# Fitting a minibinder to a Limimaricola antitoxin-domain protein

How does a binder cover an oily surface without stranding the charges around it? The target, an antitoxin Xre/MbcA/ParS-like toxin-binding domain-containing protein from Limimaricola, poses this problem with a site that mixes tryptophans, leucines and prolines with arginines and an aspartate.

Target sequence: MTATGPRDLEMTDAAGVTARLRRWVPLGAWLAASWRETGRIVGYRDEEDVLYPVCQFDAAGLPLLEMRKVIVALRPVMGEAAIVGWLGTGCTLLGGARPADLLGAPSSAAVGEAARATAREMAQAA

Starting 65-residue minibinder: SRRRRMLRRLLRRARRHATGELRREIDEALTPRGFERFARAAEEGDDATWDLILRVFRVVQGEDV

Computed backbone of the complex, before any changes:
Amino acid sequence: MTATGPRDLEMTDAAGVTARLRRWVPLGAWLAASWRETGRIVGYRDEEDVLYPVCQFDAAGLPLLEMRKVIVALRPVMGEAAIVGWLGTGCTLLGGARPADLLGAPSSAAVGEAARATAREMAQAA
Amino acid sequence: SRRRRMLRRLLRRARRHATGELRREIDEALTPRGFERFARAAEEGDDATWDLILRVFRVVQGEDV
Repeated sequence: MTATGPRDLEMTDAAGVTARLRRWVPLGAWLAASWRETGRIVGYRDEEDVLYPVCQFDAAGLPLLEMRKVIVALRPVMGEAAIVGWLGTGCTLLGGARPADLLGAPSSAAVGEAARATAREMAQAA
Repeated sequence: SRRRRMLRRLLRRARRHATGELRREIDEALTPRGFERFARAAEEGDDATWDLILRVFRVVQGEDV
């Protein structure tokens, strides 16, 4: 199931995270929650559900390694919801592109660099 | 528990495709004592354990690891 979330990010629910796996495994919604709780993906709580930006997943449906780097860089200065917002916001360090649009592209290393730079700016502005 | 049975099944499936150090890590996690430690660490959210689980998933999905 696909829905539009903050800043028009494409989102899916926990069942959708499992359904995106290229090869089926019997893991259900438990997997999305575990990846979220251990800092491999971020989610956005919408009432009673958690929705997940789909940009975080590779073609096989697994969390991108660059997404882990983004989370590690930003969590000291941003809450989870703010990180989701950051993914959907045009970033000057990325030439105005949204981090969400570059995470799975050949230039994905620039996204991690932008996250680290953002974290430094926020830490100095505090 | 159901989650532990699923983790063991995942490890066994990944073992069929794993080589090198990953294969050795999976083999240790599949021993009786190794699985007890692995499953407990996974329930506790241990970072190293969840890094391994993600590598296990990559092998199952056919990615180079």

All structures and binding effects here are computed predictions, not laboratory measurements. Each mutant is compared with the parent sequence, meaning the best design so far, and substitutions are always in the binder.

## Helix 4 and its surroundings

What happens when helix 4 receives R58V+Q61Y?

Prediction: The mutant ranks worse, with no reliable placement on the target. In the parent sequence, R58 hydrogen-bonds to the backbone of target P63, and Q61 to that of target R22 and R23. Valine has no polar group and tyrosine has a different reach, so both attachments may suffer.

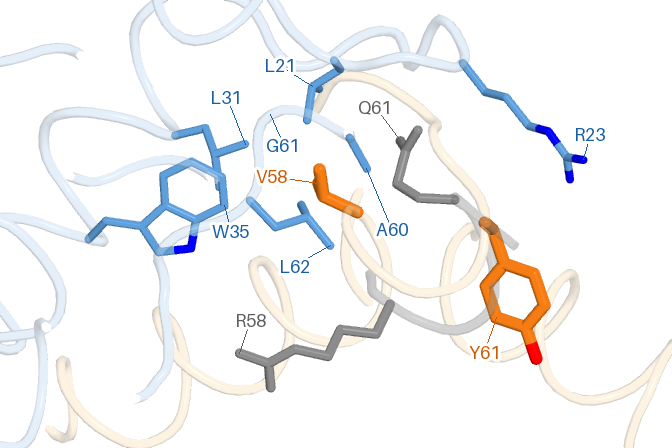
R58V+Q61Y overlaid on the earlier pose near target R23, A60 and L62, with old side chains gray, new ones orange and target residues blue. Here and below, any dashes link polar atoms that lie close in one sampled model; some don't hold up in repeat predictions, and the text doesn't count them.

How does M6H+D51L fare?

Prediction: Its computed effect is unfavorable, and its pose is uncertain. Histidine brings polarity where binder M6 lies against target P26 and L27, while leucine cannot keep binder D51's salt bridge to target R40. Either could be responsible.

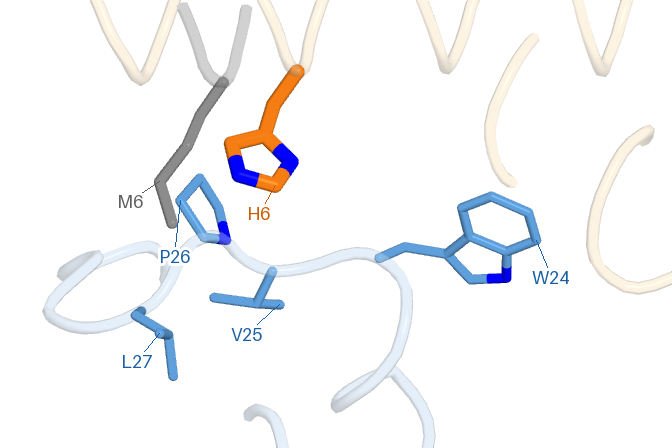
M6H beside target W24, V25, P26 and L27.

What about L54V+R58L, a helical turn apart?

Prediction: This pair underperforms in silico. Binder L54 rests on target P63, and binder R58 lies along target L62 and L65. Shorter side chains may fall short of these partners, though no dependable pose confirms it.

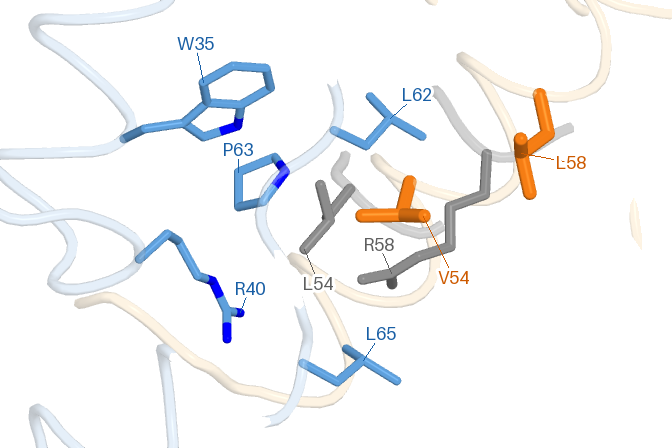
L54V+R58L near target L62, P63 and L65.

Does G45A+R58K make a difference?

Prediction: It ranks about the same and is not kept. The binder sits differently: loop residue 45, which grazed target T38, now packs against target W24, while binder K58 finds no lasting partner. Similar ranks can hide different geometries.

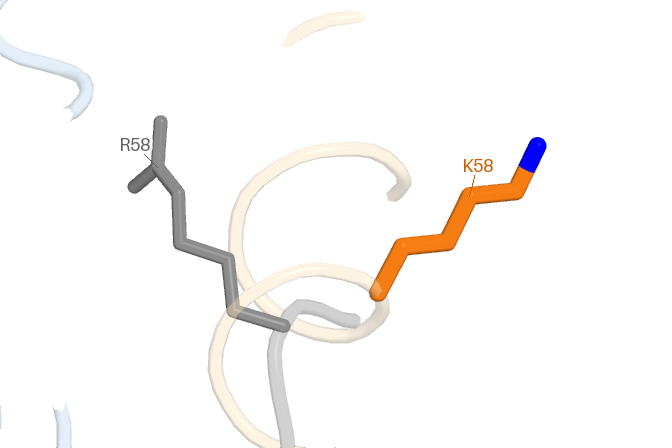
R58K, with the old binder overlaid on the new pose.

And M6I+G45L?

Prediction: The mutant is predicted to bind worse, and no clear pose emerges. Branched isoleucine may fit target P26 and L27 less easily than flexible methionine, or leucine may strain the binder's loop.

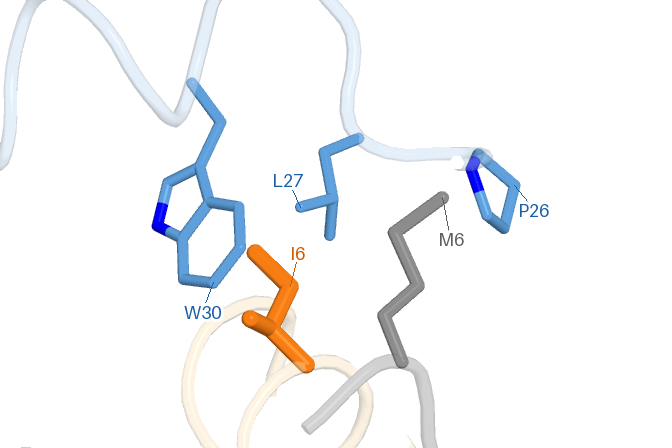
M6I overlaid on the earlier pose near target P26, L27 and W30.

What follows from R13I+L54E, which removes a charge from helix 1 and adds one to helix 4?

Prediction: It ranks far better and becomes the parent sequence. Binder E54 gives up leucine's contact with target P63 for a salt bridge to target R40, a natural partner for a carboxylate. Binder residue 13 trades a hydrogen bond to the backbone of target W24 for packing against that residue. The pose shifts, bringing binder M6 and L10 onto W24 too, while binder F57 leaves target L27 and W35. The credit cannot be divided between the substitutions.

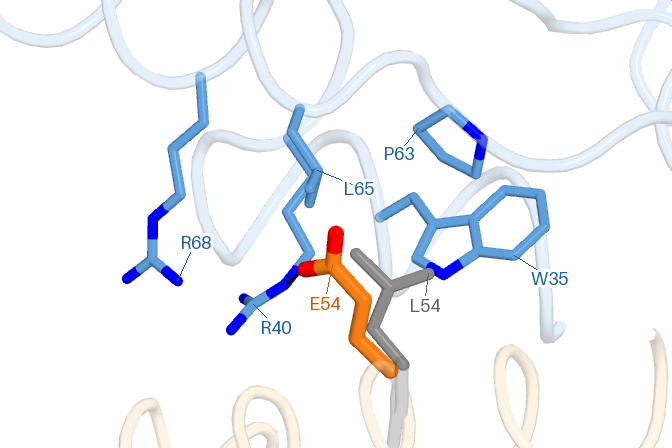
L54E among target W35, R40, P63 and R68.

## Around the target's tryptophans

Does I13L, a swap between isomers, matter?

Prediction: The predicted effect is strongly negative. Binder L13 only brushes target V25 and P26, and in the shifted pose binder residues 6, 10 and 13 no longer pack against target W24. Side-chain shape apparently matters even at equal size.

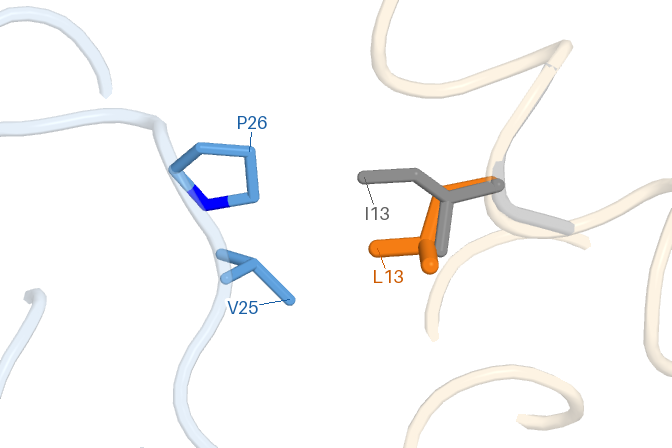
I13L near target V25 and P26, with the old binder overlaid on the new pose.

What do the valines of M6V+W50V do?

Prediction: The mutant ranks far worse and cannot be placed with confidence. Binder W50 spans target W30, L31, S34, W35 and T38, while binder M6 covers target W24, P26 and L27. Valine probably covers too little of these surfaces.

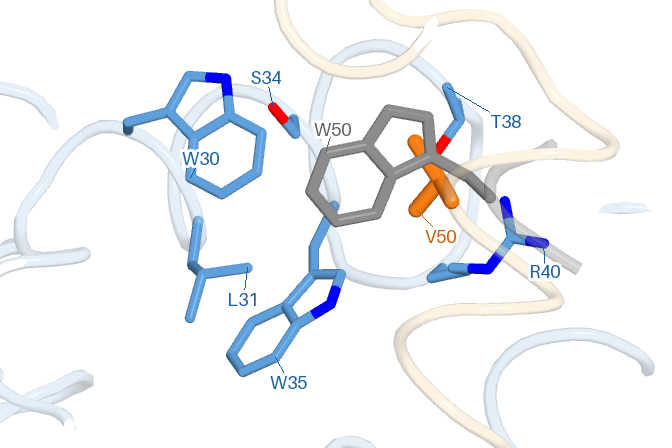
W50V facing target W30, L31, S34, W35 and T38.

How does W50Q+V60I compare?

Prediction: It is predicted to bind worse. Binder Q50 hydrogen-bonds to target S34 and W35 and touches target R40, but this may not repay the loss of the broad indole ring. Binder I60 also keeps little of valine's contact with target W24.

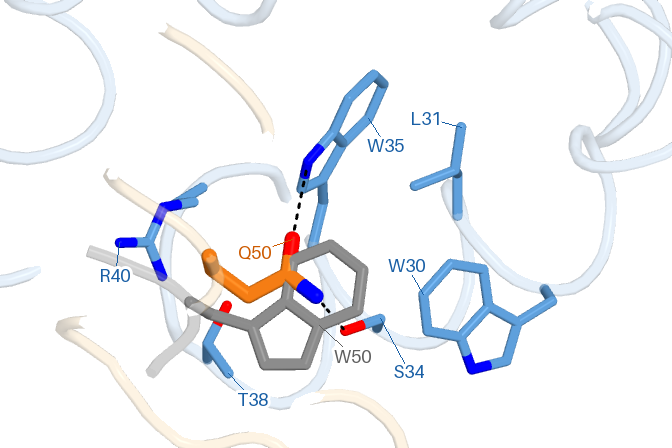
W50Q near target S34, W35 and R40.

What about D64A, in the binder's tail?

Prediction: It is computed to be strongly unfavorable. Binder D64 only skims target R23, and alanine holds no contact, so the local picture does not explain so large an effect. Farther away, binder M6 loses target W24 and P26, and binder W50 exchanges target W30 for R40.

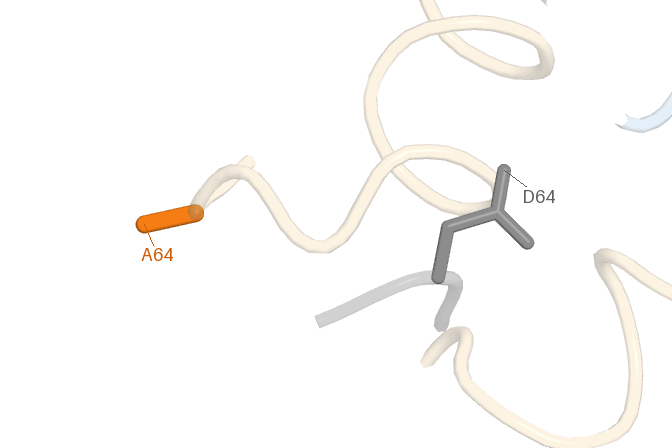
D64A, with the old binder overlaid on the new pose.

Where does I13R+F57L lead?

Prediction: It outperforms the parent sequence in silico and replaces it. Binder L57 keeps phenylalanine's contact with target L62 but not those with W24 and L31. The restored R13 packs against target W24, despite the nearby positive charge of target R23. Binder R9 also reaches W24, while binder E54 and the Q61 backbone gain hydrogen bonds to target W35 and R22, respectively. A smaller residue at 57 may let its neighbors settle, but its role is not isolated.

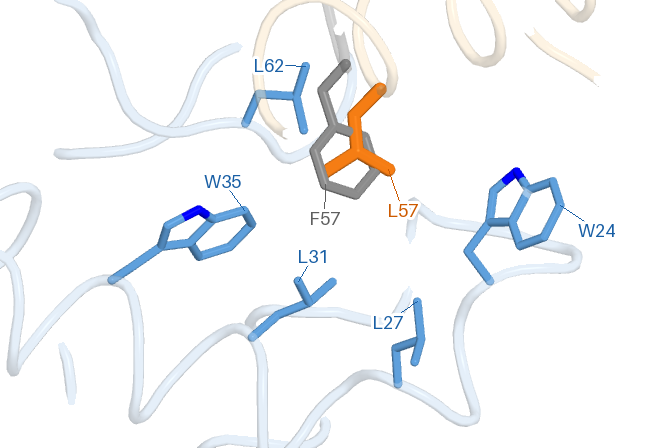
F57L among target W24, L31, W35 and L62.

## Helix 1 and the target's P26 loop

What happens when M6D puts a charge beside this loop?

Prediction: The predicted effect is positive, and D6 joins the parent sequence. Aspartate loses target W24 but still touches target P26 and L27, and it adds packing and a hydrogen bond to target W30. A carboxylate can accept a hydrogen bond from an indole NH, which plausibly explains the gain.

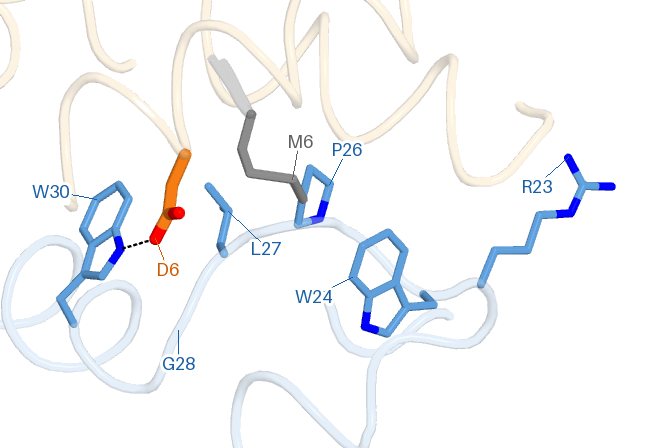
M6D beside target P26, L27 and W30.

What if R3D+D6R exchanges neighboring charges?

Prediction: The exchange ranks worse. Binder residue 3 still touches target W30, but binder R6 keeps only target P26 and L27, losing the hydrogen bond. Net charge is unchanged, so placement appears to matter.

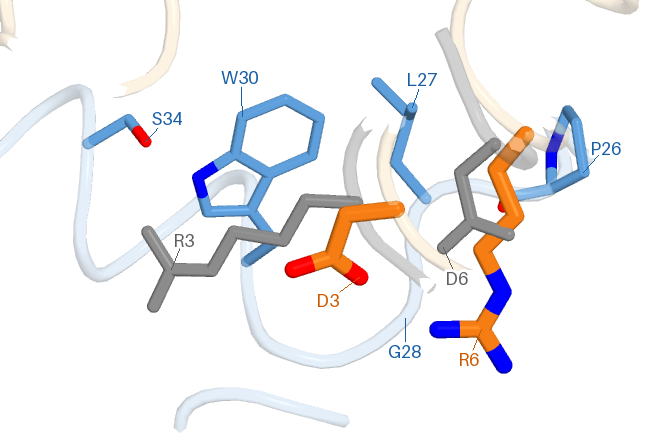
R3D+D6R near target P26, L27 and W30.

How does the binder respond to R9M?

Prediction: The computed effect is roughly neutral, and R9 stays. Both side chains lie against target P26, suggesting that this contact needs no charge.

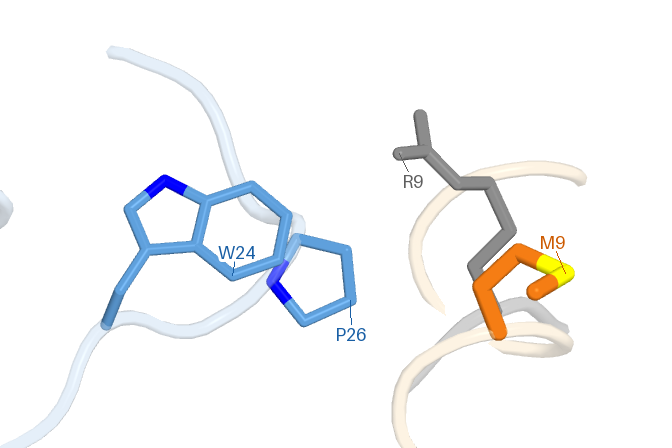
R9M beside target W24 and P26.

And L10V+D47L?

Prediction: This mutant underperforms in silico. Binder L10 covers target V25, P26 and L27, whereas valine scarcely reaches V25. Binder residue 47 trades its salt bridge with target R40 for packing against target T38, and binder D6 loses target W30.

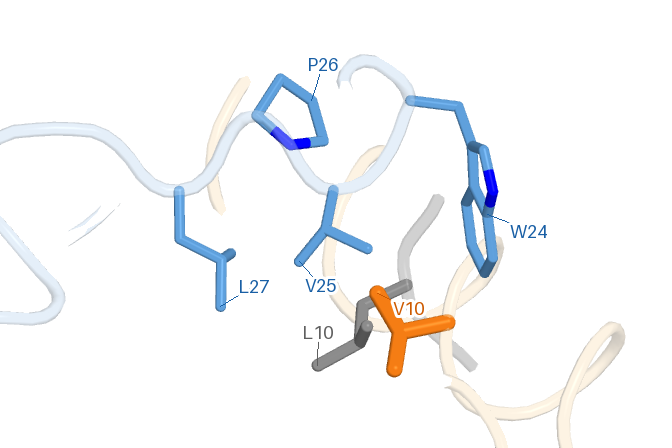
L10V facing target V25, P26 and L27.

## Helix 4 across target W35 and R40

What comes of the conservative pair W50F+D51E?

Prediction: It is predicted to bind far worse. Binder E51 preserves the salt bridges to target R40 and R68, but binder F50 loses target L31 and W35, and binder D6 again loses target W30. The smaller ring is the likelier cause, though it is not tested alone.

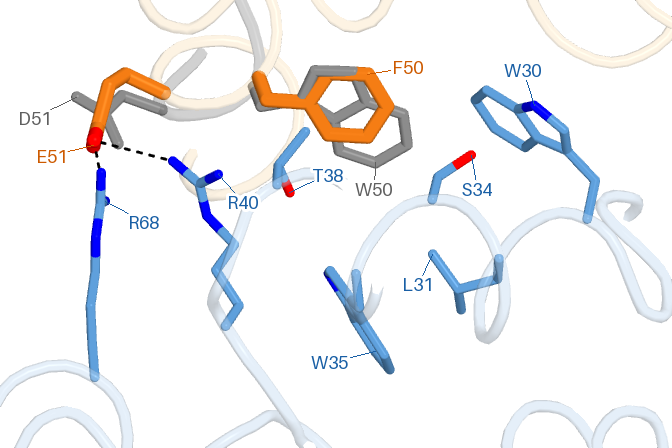
W50F+D51E near target L31, W35, R40 and R68.

How does L57E+E63N turn out?

Prediction: It ranks far worse, with no trustworthy pose. Asparagine removes a negative charge near target D58, but glutamate adds one where binder L57 now meets target V25, W35 and L62. Burying that charge probably outweighs any relief.

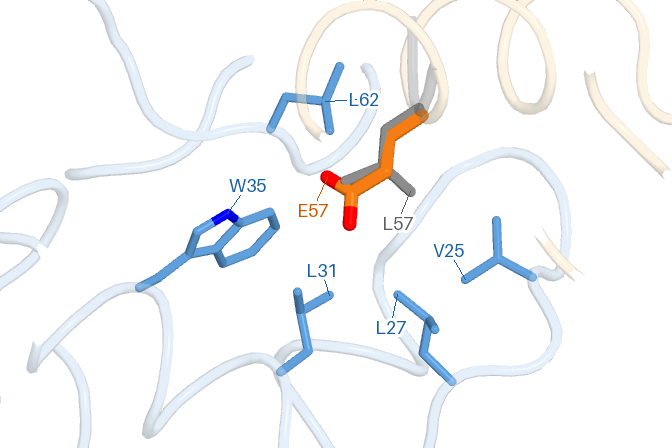
L57E overlaid on the earlier pose near target V25, W35 and L62.

What if R3W+D47L replaces charges with hydrophobic groups?

Prediction: The pair is computed to be strongly unfavorable. Binder W3 touches target W30, as arginine does, but binder D6 loses target L27 and W30. Binder L47 again contacts target T38 instead of R40. The added hydrophobic surface seems a poor trade for these polar links.

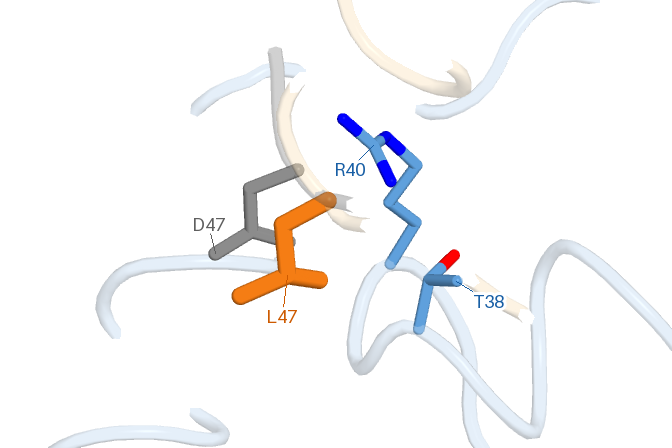
D47L beside target T38 and R40.

## The whole interface

The best design is the mutant that introduced D6. It carries M6D+L54E+F57L relative to the start and ranks far better, with a confidently predicted interface.

Final sequence: SRRRRDLRRLLRRARRHATGELRREIDEALTPRGFERFARAAEEGDDATWDLIERVLRVVQGEDV

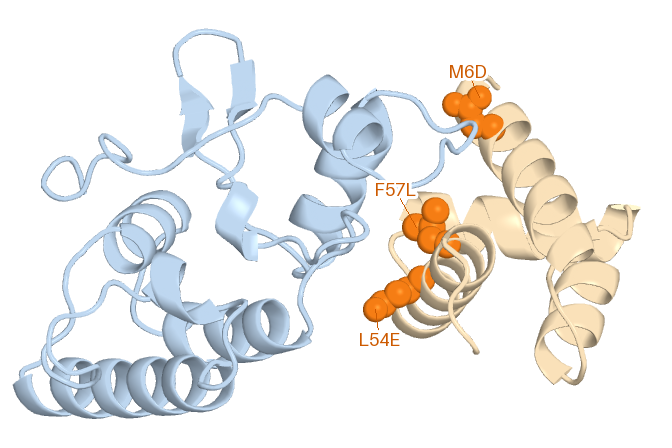
The final complex, with the target pale blue, the binder pale orange and side chains that differ from the start as orange spheres.

What, then, does this target want? On helix 4, the predictions favor tryptophan at 50 across the target helix from W30 to T38, a nonpolar residue such as leucine at 57, and acids at 47 and 51 facing the target's arginines. They also favor the designs carrying E54, although it arrived in a pair and is not among the final model's steady contacts. Binder R58 pairs with target D58, while binder V60 and Q61 hydrogen-bond to the target's R22–R23 segment.

On helix 1, they favor aspartate at 6 for target W30, leucine at 10 for the P26 loop, and R13 beside target W24, while position 9 tolerates methionine. Judging mostly from paired substitutions, they disfavor shrinking binder W50 or L10, charging position 57, and replacing the acids at 47 or 51 with leucine. They also favor keeping binder D64, despite its slight contact.